# Designing a minibinder for a Megamonas Imm50 protein

The target is an Imm50 family immunity protein from Megamonas: MWNEYVTNNYFLKKLYNKIPPLENIIIRDISIRNIFGSANDLEIEFEMPNFVDNVPEKWKKFNYNSIYIELDFYDIMDIFMETKQNFNYSSLKINKIDGIYQVKLNGKLCLHFKTEIEGYIQYIKGMKK

The starting design is a 63-residue minibinder: MKSFLDLLKNYDDPDKKIAAKSMKKLFLILEEKHKEELKDEEKFEKFEEYMKKKFKKNLKIFD

The predicted pose of the binder on its target:
Amino acid sequence: MWNEYVTNNYFLKKLYNKIPPLENIIIRDISIRNIFGSANDLEIEFEMPNFVDNVPEKWKKFNYNSIYIELDFYDIMDIFMETKQNFNYSSLKINKIDGIYQVKLNGKLCLHFKTEIEGYIQYIKGMKK
Amino acid sequence: MKSFLDLLKNYDDPDKKIAAKSMKKLFLILEEKHKEELKDEEKFEKFEEYMKKKFKKNLKIFD
Repeated sequence: MWNEYVTNNYFLKKLYNKIPPLENIIIRDISIRNIFGSANDLEIEFEMPNFVDNVPEKWKKFNYNSIYIELDFYDIMDIFMETKQNFNYSSLKINKIDGIYQVKLNGKLCLHFKTEIEGYIQYIKGMKK
Repeated sequence: MKSFLDLLKNYDDPDKKIAAKSMKKLFLILEEKHKEELKDEEKFEKFEEYMKKKFKKNLKIFD
């Protein structure tokens, strides 16, 4: 499951009794940037279709109706990205093979890359659209 | 030189402590992997600024 290969996941575990797979996510933003020299990162922000099991008090106050997650990946390599159409629903999978994390986004946007470093949950945020 | 790592030490809030611990681990892994390049002071400053920005963004979840 994707959550086994990301760190900073404390709040994810508080929100869901059983962490859902990343299926039918809506891609909001993908950024690739050079930090310095050989260090490149990739940030992916998406909307989660699954409402949480344990709603934070703060989110109850504004009647949240959507959940945004940003995952950050560091020292990425072997990047492939292709799309022929506007973005729609996608699936995101992370596997670890021989010490290498392989990250794959499938849908109308195809994206895959590798890294030696665990992904990082930058935030999980309830929103009202 | 290590001002960002010092910023990660001083949190009493349990949730912020966990976030700081996760960021510290990530910073140290990246610093070691890039240690030769990070001997360049300009690159180290870019690295620290970037990671500090990331951590500040993460902390806003708790506000």

The site combines strands and loops. The binder's second helix runs past the target's Tyr10, Tyr120, Tyr74, Ile117 and Phe36, while its third faces the acidic Asp41, Glu43, Glu70 and Asp72. Every structure and binding outcome here is computed, not measured. Each trial makes swaps in the working design, the best so far, and is compared with it.

## Trial 1: E37R/K43E

What happens when a charge is reversed on each contacting helix? The design ranks about the same and is not kept. Arg37 trades hydrogen bonds with the target's Ser38 for packing and a backbone hydrogen bond at Phe36, while the binder's new Glu43 loses touch with that ring. The changes may offset each other.

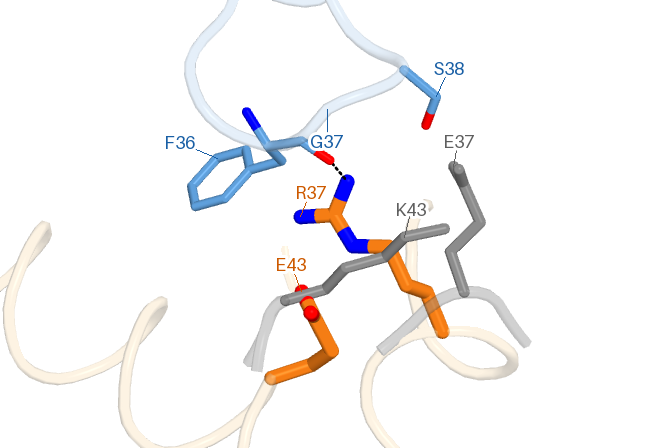
E37R/K43E near Phe36, Gly37 and Ser38, with old side chains gray, new ones orange and target residues blue. The close-ups each come from a single predicted structure, whose polar contacts are dashed; some don't hold up in repeat predictions, and the text doesn't count them.

## Trial 2: K25Y/L30S

How do an added ring and a smaller, polar side chain fare on the second helix? The modelled interface deteriorates. Tyr25, like the lysine, only grazes the target's Glu118. Leu30 rested against the target's Tyr74 and Ile117, but serine hardly reaches Ile117, making lost packing the likelier cause.

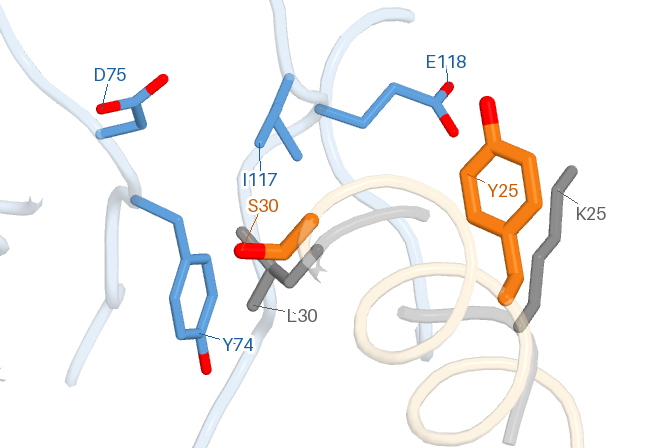
K25Y/L30S beside the target's Tyr74, Asp75, Ile117 and Glu118.

## Trial 3: H34L/Y50I

What if a polar ring on each helix becomes aliphatic? The result is a large predicted loss. Leu34 still meets the target's Phe36 but cannot hydrogen-bond to Asp75. Ile50 gives up the tyrosine's packing and its hydrogen bonds to the target's Asp41 and Glu43. Either swap could be responsible.

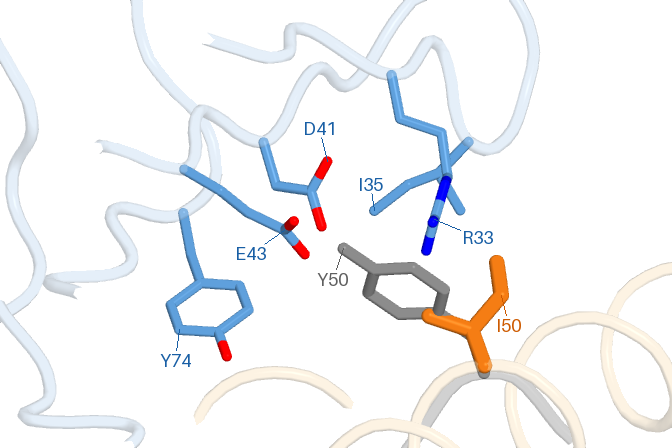
Y50I with the target's Arg33, Ile35, Asp41, Glu43 and Tyr74.

## Trial 4: L30K

How does a positive charge do midway along the second helix? It is inferior by the score. Lys30 forms salt bridges with the target's Asp41 and Asp75 and keeps Tyr74, but leaves Ile117. The ion pairs probably fail to repay the cost of taking a charge out of water and losing nonpolar contact.

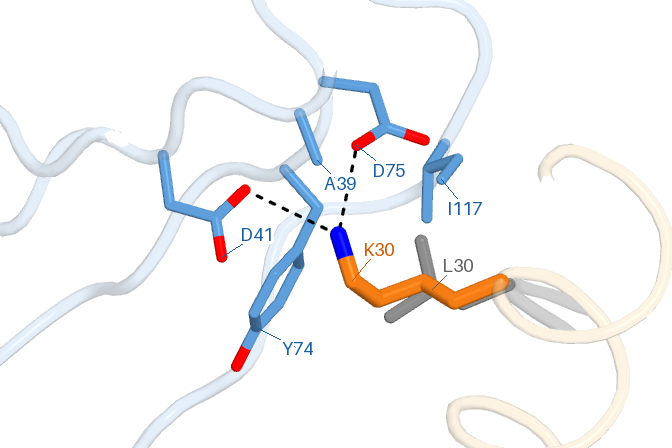
L30K among the target's Ala39, Asp41, Tyr74, Asp75 and Ile117.

## Trial 5: L38Q

What does an amide do late in the second helix? The design ranks far lower. Leu38 lay against the target's Phe36, whereas glutamine only brushes it, and the binder's Lys43 loses the ring too. This loop aromatic appears to need nonpolar cover.

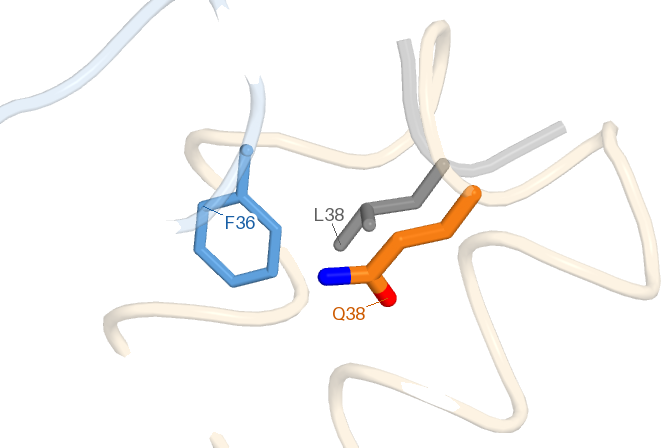
L38Q next to the target's Phe36.

## Trial 6: K33R/K54R

Does it matter whether lysine or arginine carries the charge on these helices? The modelled interface improves, and both swaps enter the working design. The binder's Arg33 keeps the target's Glu116 and Ile117 and adds a salt bridge to Asp75. Arg54 exchanges Asp41 for Glu70, retains Glu43 and Asp72, and engages Gln122 more closely. Arginine's broad guanidinium group plausibly suits clustered acids, though this trial cannot divide the credit.

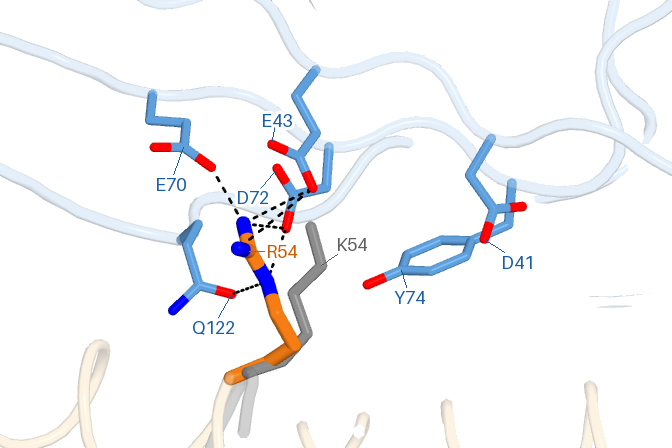
K54R with the target's Asp41, Glu43, Glu70, Asp72, Tyr74 and Gln122.

## Trial 7: A19M/L30K

What comes of pairing lysine at 30 with a longer residue earlier in that helix? The calculation strongly disfavors it. Met19 reaches the target's Tyr10, while the binder's Asp15 loses its hydrogen bond there. Lys30 again pairs with the target's Asp41 and Asp75. Its earlier showing makes it a suspect, but methionine's share is unknown.

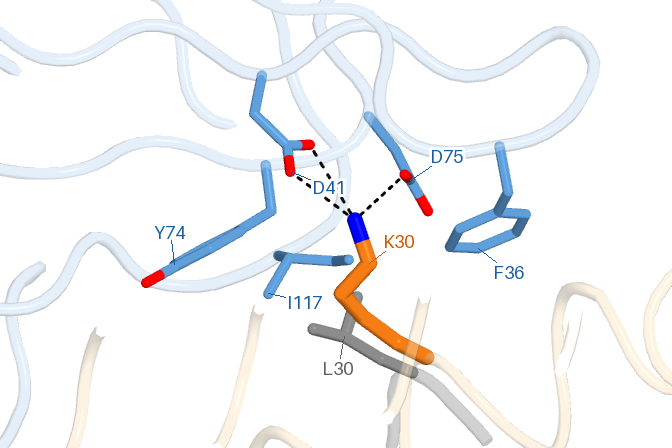
L30K near the target's Phe36, Asp41, Tyr74, Asp75 and Ile117.

## Trial 8: L30K

And the lysine alone, in the arginine-bearing design? It brings a large predicted loss, so Met19 is not needed for such a drop. Leu30 packs against the target's Phe36 and Tyr74 in the working design, and lysine surrenders Phe36 while making the same salt bridges. Hydrophobic fit seems to outweigh charge pairing here.

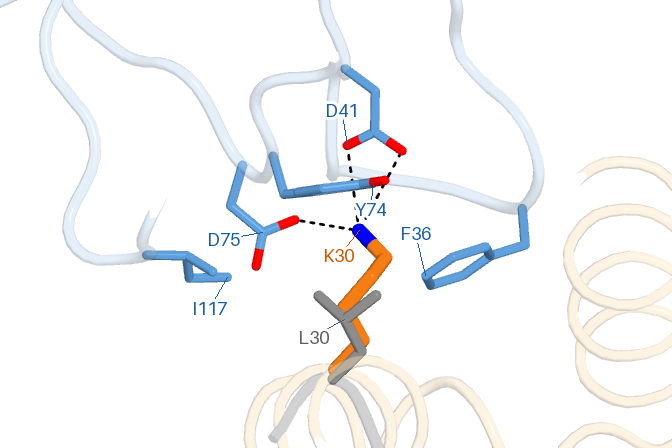
L30K alone, with the target's Phe36, Asp41, Tyr74, Asp75 and Ile117.

## Trial 9: L30H/F47Y

How about a polar ring on each helix? The design ranks lower. His30 hydrogen-bonds to the target's Asp75 but leaves Tyr74, while Tyr47 meets the target's Phe36 as phenylalanine did. This fits a nonpolar preference at 30, although the added hydroxyl at 47 may also matter.

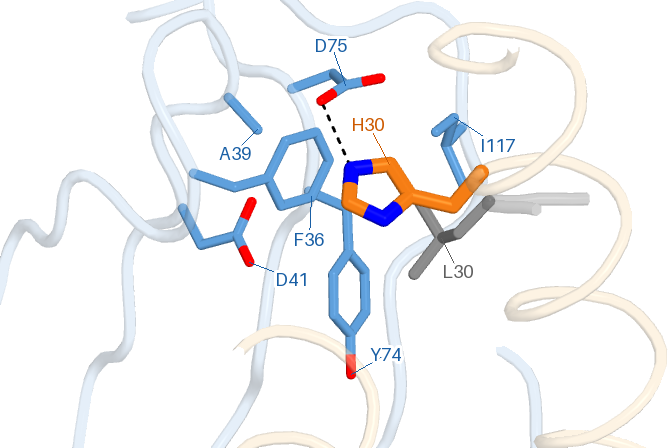
L30H amid the target's Phe36, Ala39, Asp41, Tyr74, Asp75 and Ile117.

## Trial 10: M51Q

What follows when a third-helix methionine turns polar? The swap is disfavored by the calculation. Met51 only skims the target's Tyr74, and glutamine makes no lasting contact, which explains little. The binder's Leu30 and Arg54 lose the target's Phe36 and Glu43 respectively, so methionine may support its neighbors.

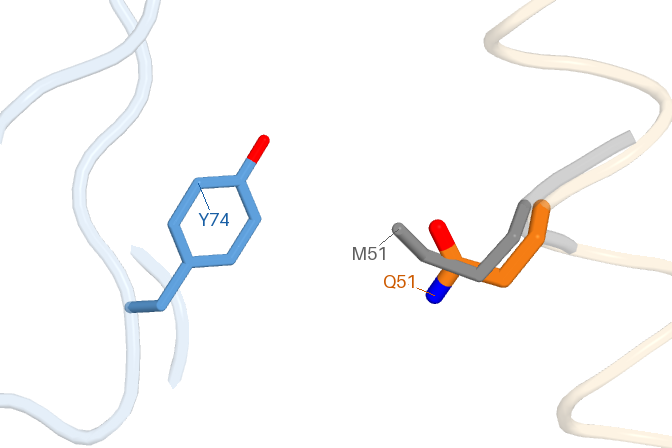
M51Q beside the target's Tyr74.

## Trial 11: D15E/L30N

What do a longer acid and a small amide bring to the second helix? The modelled interface deteriorates sharply. Asp15 held the target's Tyr10 and formed a salt bridge with Lys14, whereas Glu15 scarcely meets Tyr10. Asn30 gives up packing against the target's Phe36 and Tyr74. Both positions lose contact, so neither takes sole blame.

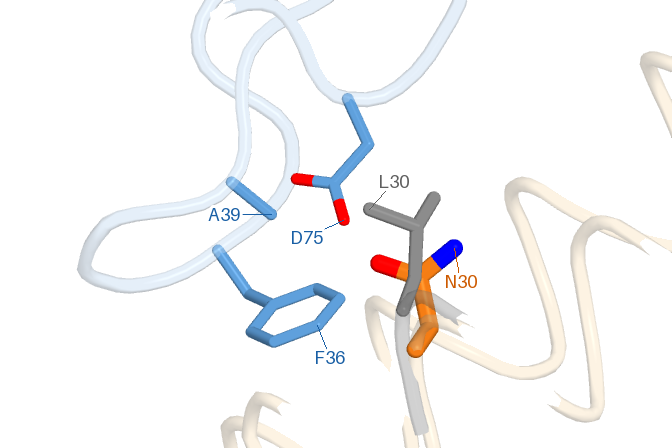
L30N near the target's Phe36, Ala39 and Asp75, with the old binder overlaid on the new pose.

## Trial 12: L26F/I61V

What if one hydrophobic residue grows on the second helix and another shrinks on the third? The pair is inferior by the score. Phe26 adds the target's Ile117 to Tyr74 and Tyr120, but the binder's Ile29 loses Ile117. Val61 keeps the target's Tyr123 and loses Phe11. Crowding at 26 or a gap at 61 could explain the result.

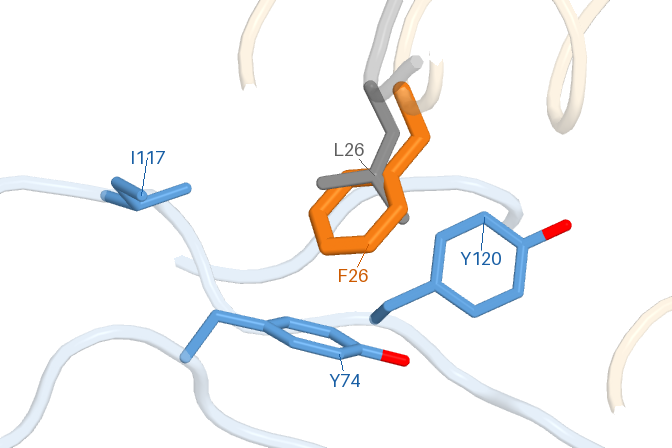
L26F against the target's Tyr74, Ile117 and Tyr120.

## Trial 13: H34L/N58Q

How does leucine at 34 fare alongside a longer amide on the third helix? The design ranks far lower. Gln58 keeps the asparagine's hydrogen bond to the target's Gln122 backbone and adds bonds to Tyr120 and Ile121. Leu34 loses the target's Asp75 and only grazes Phe36. Both trials with H34L fall steeply, which implicates it without isolating it.

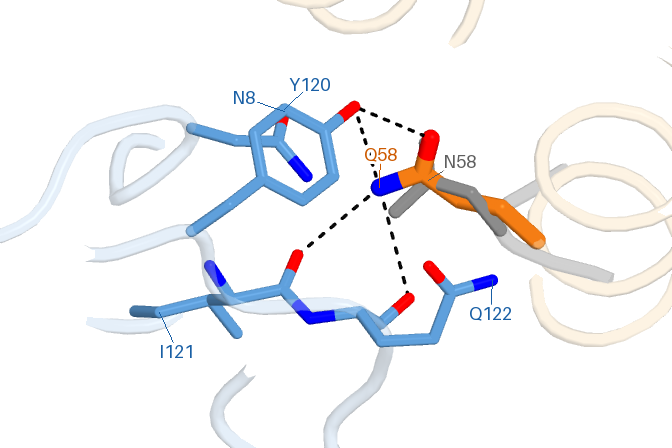
N58Q with the target's Asn8, Tyr120, Ile121 and Gln122.

## Trial 14: K57Q

What is the effect of removing a charge late in the third helix? The score is essentially unchanged, and the working design stays. Glutamine loses the lysine's salt bridge to the target's Glu70 and its packing against Gln122 and Tyr123. Those contacts apparently contribute little.

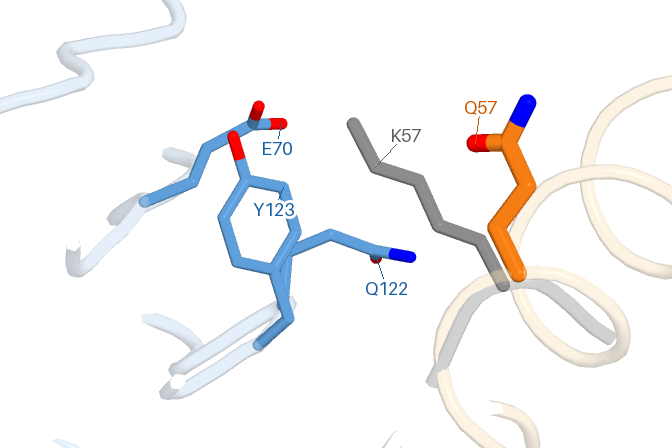
K57Q near the target's Glu70, Gln122 and Tyr123.

## Trial 15: R33H

How does histidine compare with arginine on the second helix? It is far inferior by the score. His33 still touches the target's Glu116 and Ile117 and hydrogen-bonds to Asp75, but the salt bridges vanish. A short, mostly neutral ring probably serves these acids poorly.

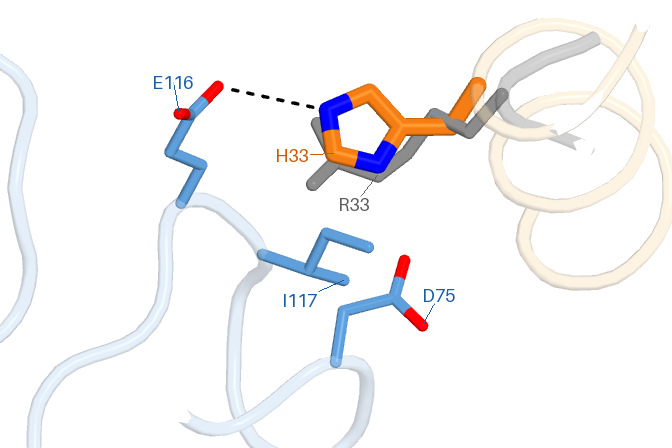
R33H with the target's Asp75, Glu116 and Ile117.

## Trial 16: S22E

What happens when a second-helix serine becomes a longer acid? This is a predicted gain, and the swap joins the working design. Glu22 keeps the serine's packing against the target's Asn8 and adds a hydrogen bond to Thr7. Its reach may be the advantage, even though the binder's Asp15, Tyr50 and Arg54 shed some contacts.

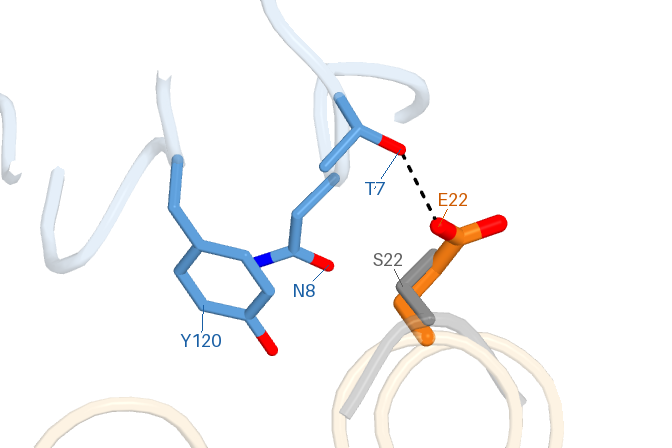
S22E beside the target's Thr7, Asn8 and Tyr120.

## Trial 17: D15F/D63A

What if aspartates at opposite ends of the interface become nonpolar? The calculation strongly disfavors the pair. Phe15 packs against the target's Tyr10 and Phe11 but forfeits the salt bridge to Lys14. Ala63 loses a backbone hydrogen bond to the target's Lys58. Removing acids near these lysines may cost more than the packing returns.

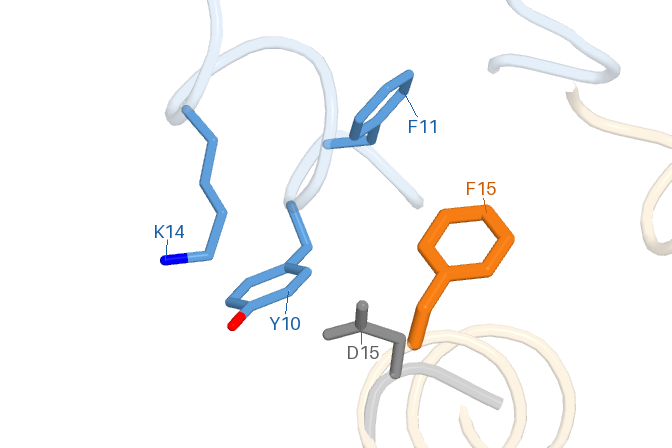
D15F with the target's Tyr10, Phe11 and Lys14.

## Trial 18: R54K

What does restoring the original lysine on the third helix do? The design ranks lower, isolating a predicted benefit of Arg54. The local contacts do not explain it: lysine keeps the target's Glu43, Asp72 and Gln122, regains Asp41, and avoids the close approach to the target's like-charged Arg33. Farther off, the binder's Leu30 and Glu37 lose the target's Phe36, hinting at altered seating.

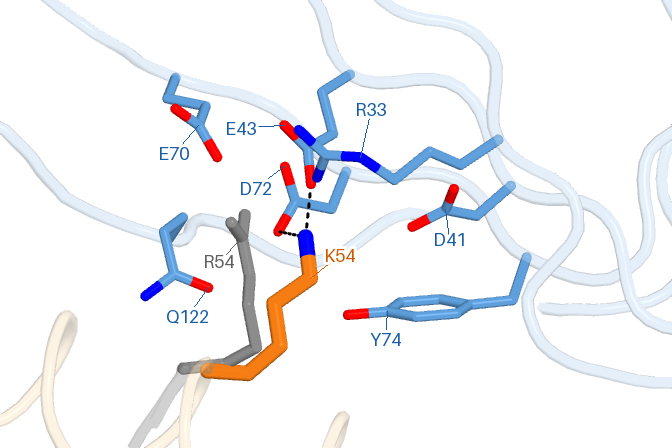
R54K among the target's Arg33, Asp41, Glu43, Glu70, Asp72, Tyr74 and Gln122.

## What this target wants from a binder

The best design carries S22E/K33R/K54R and ranks far higher than the start, with a confidently predicted interface: MKSFLDLLKNYDDPDKKIAAKEMKKLFLILEERHKEELKDEEKFEKFEEYMKKRFKKNLKIFD

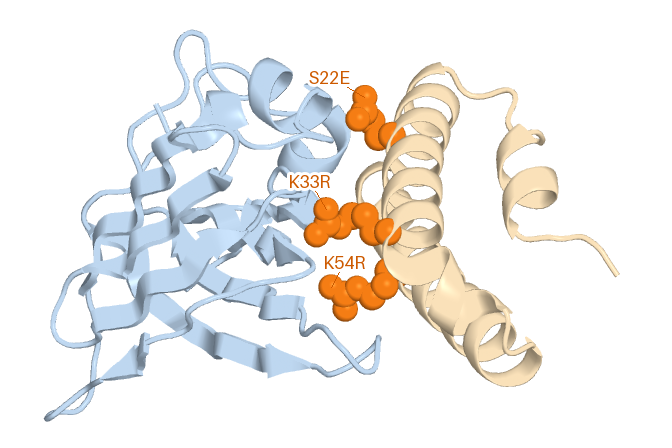
The final complex, with the target pale blue, the binder pale orange and changed side chains as orange spheres.

The predictions favor nonpolar cover for the target's Phe36 and Tyr74, especially from the binder's Leu30 and Leu38, with Leu26 and Phe47 alongside and Met51 nearby. They favor arginine at binder position 33, facing the target's Asp75 and Glu116, and at 54, facing Glu43 and Asp72. Glutamate at 22 suits the target's Thr7 and Asn8.

Paired swaps suggest, less firmly, keeping the binder's hydrogen-bonding rings His34 and Tyr50, its acids Asp15 and Asp63, and Ile61. Positions 37, 43 and 57 appear more tolerant.

Above all, the calculations disfavor polar or charged side chains at binder position 30, even when they reach the target's acids. They also argue against glutamine at 38 or 51, and against histidine at 33.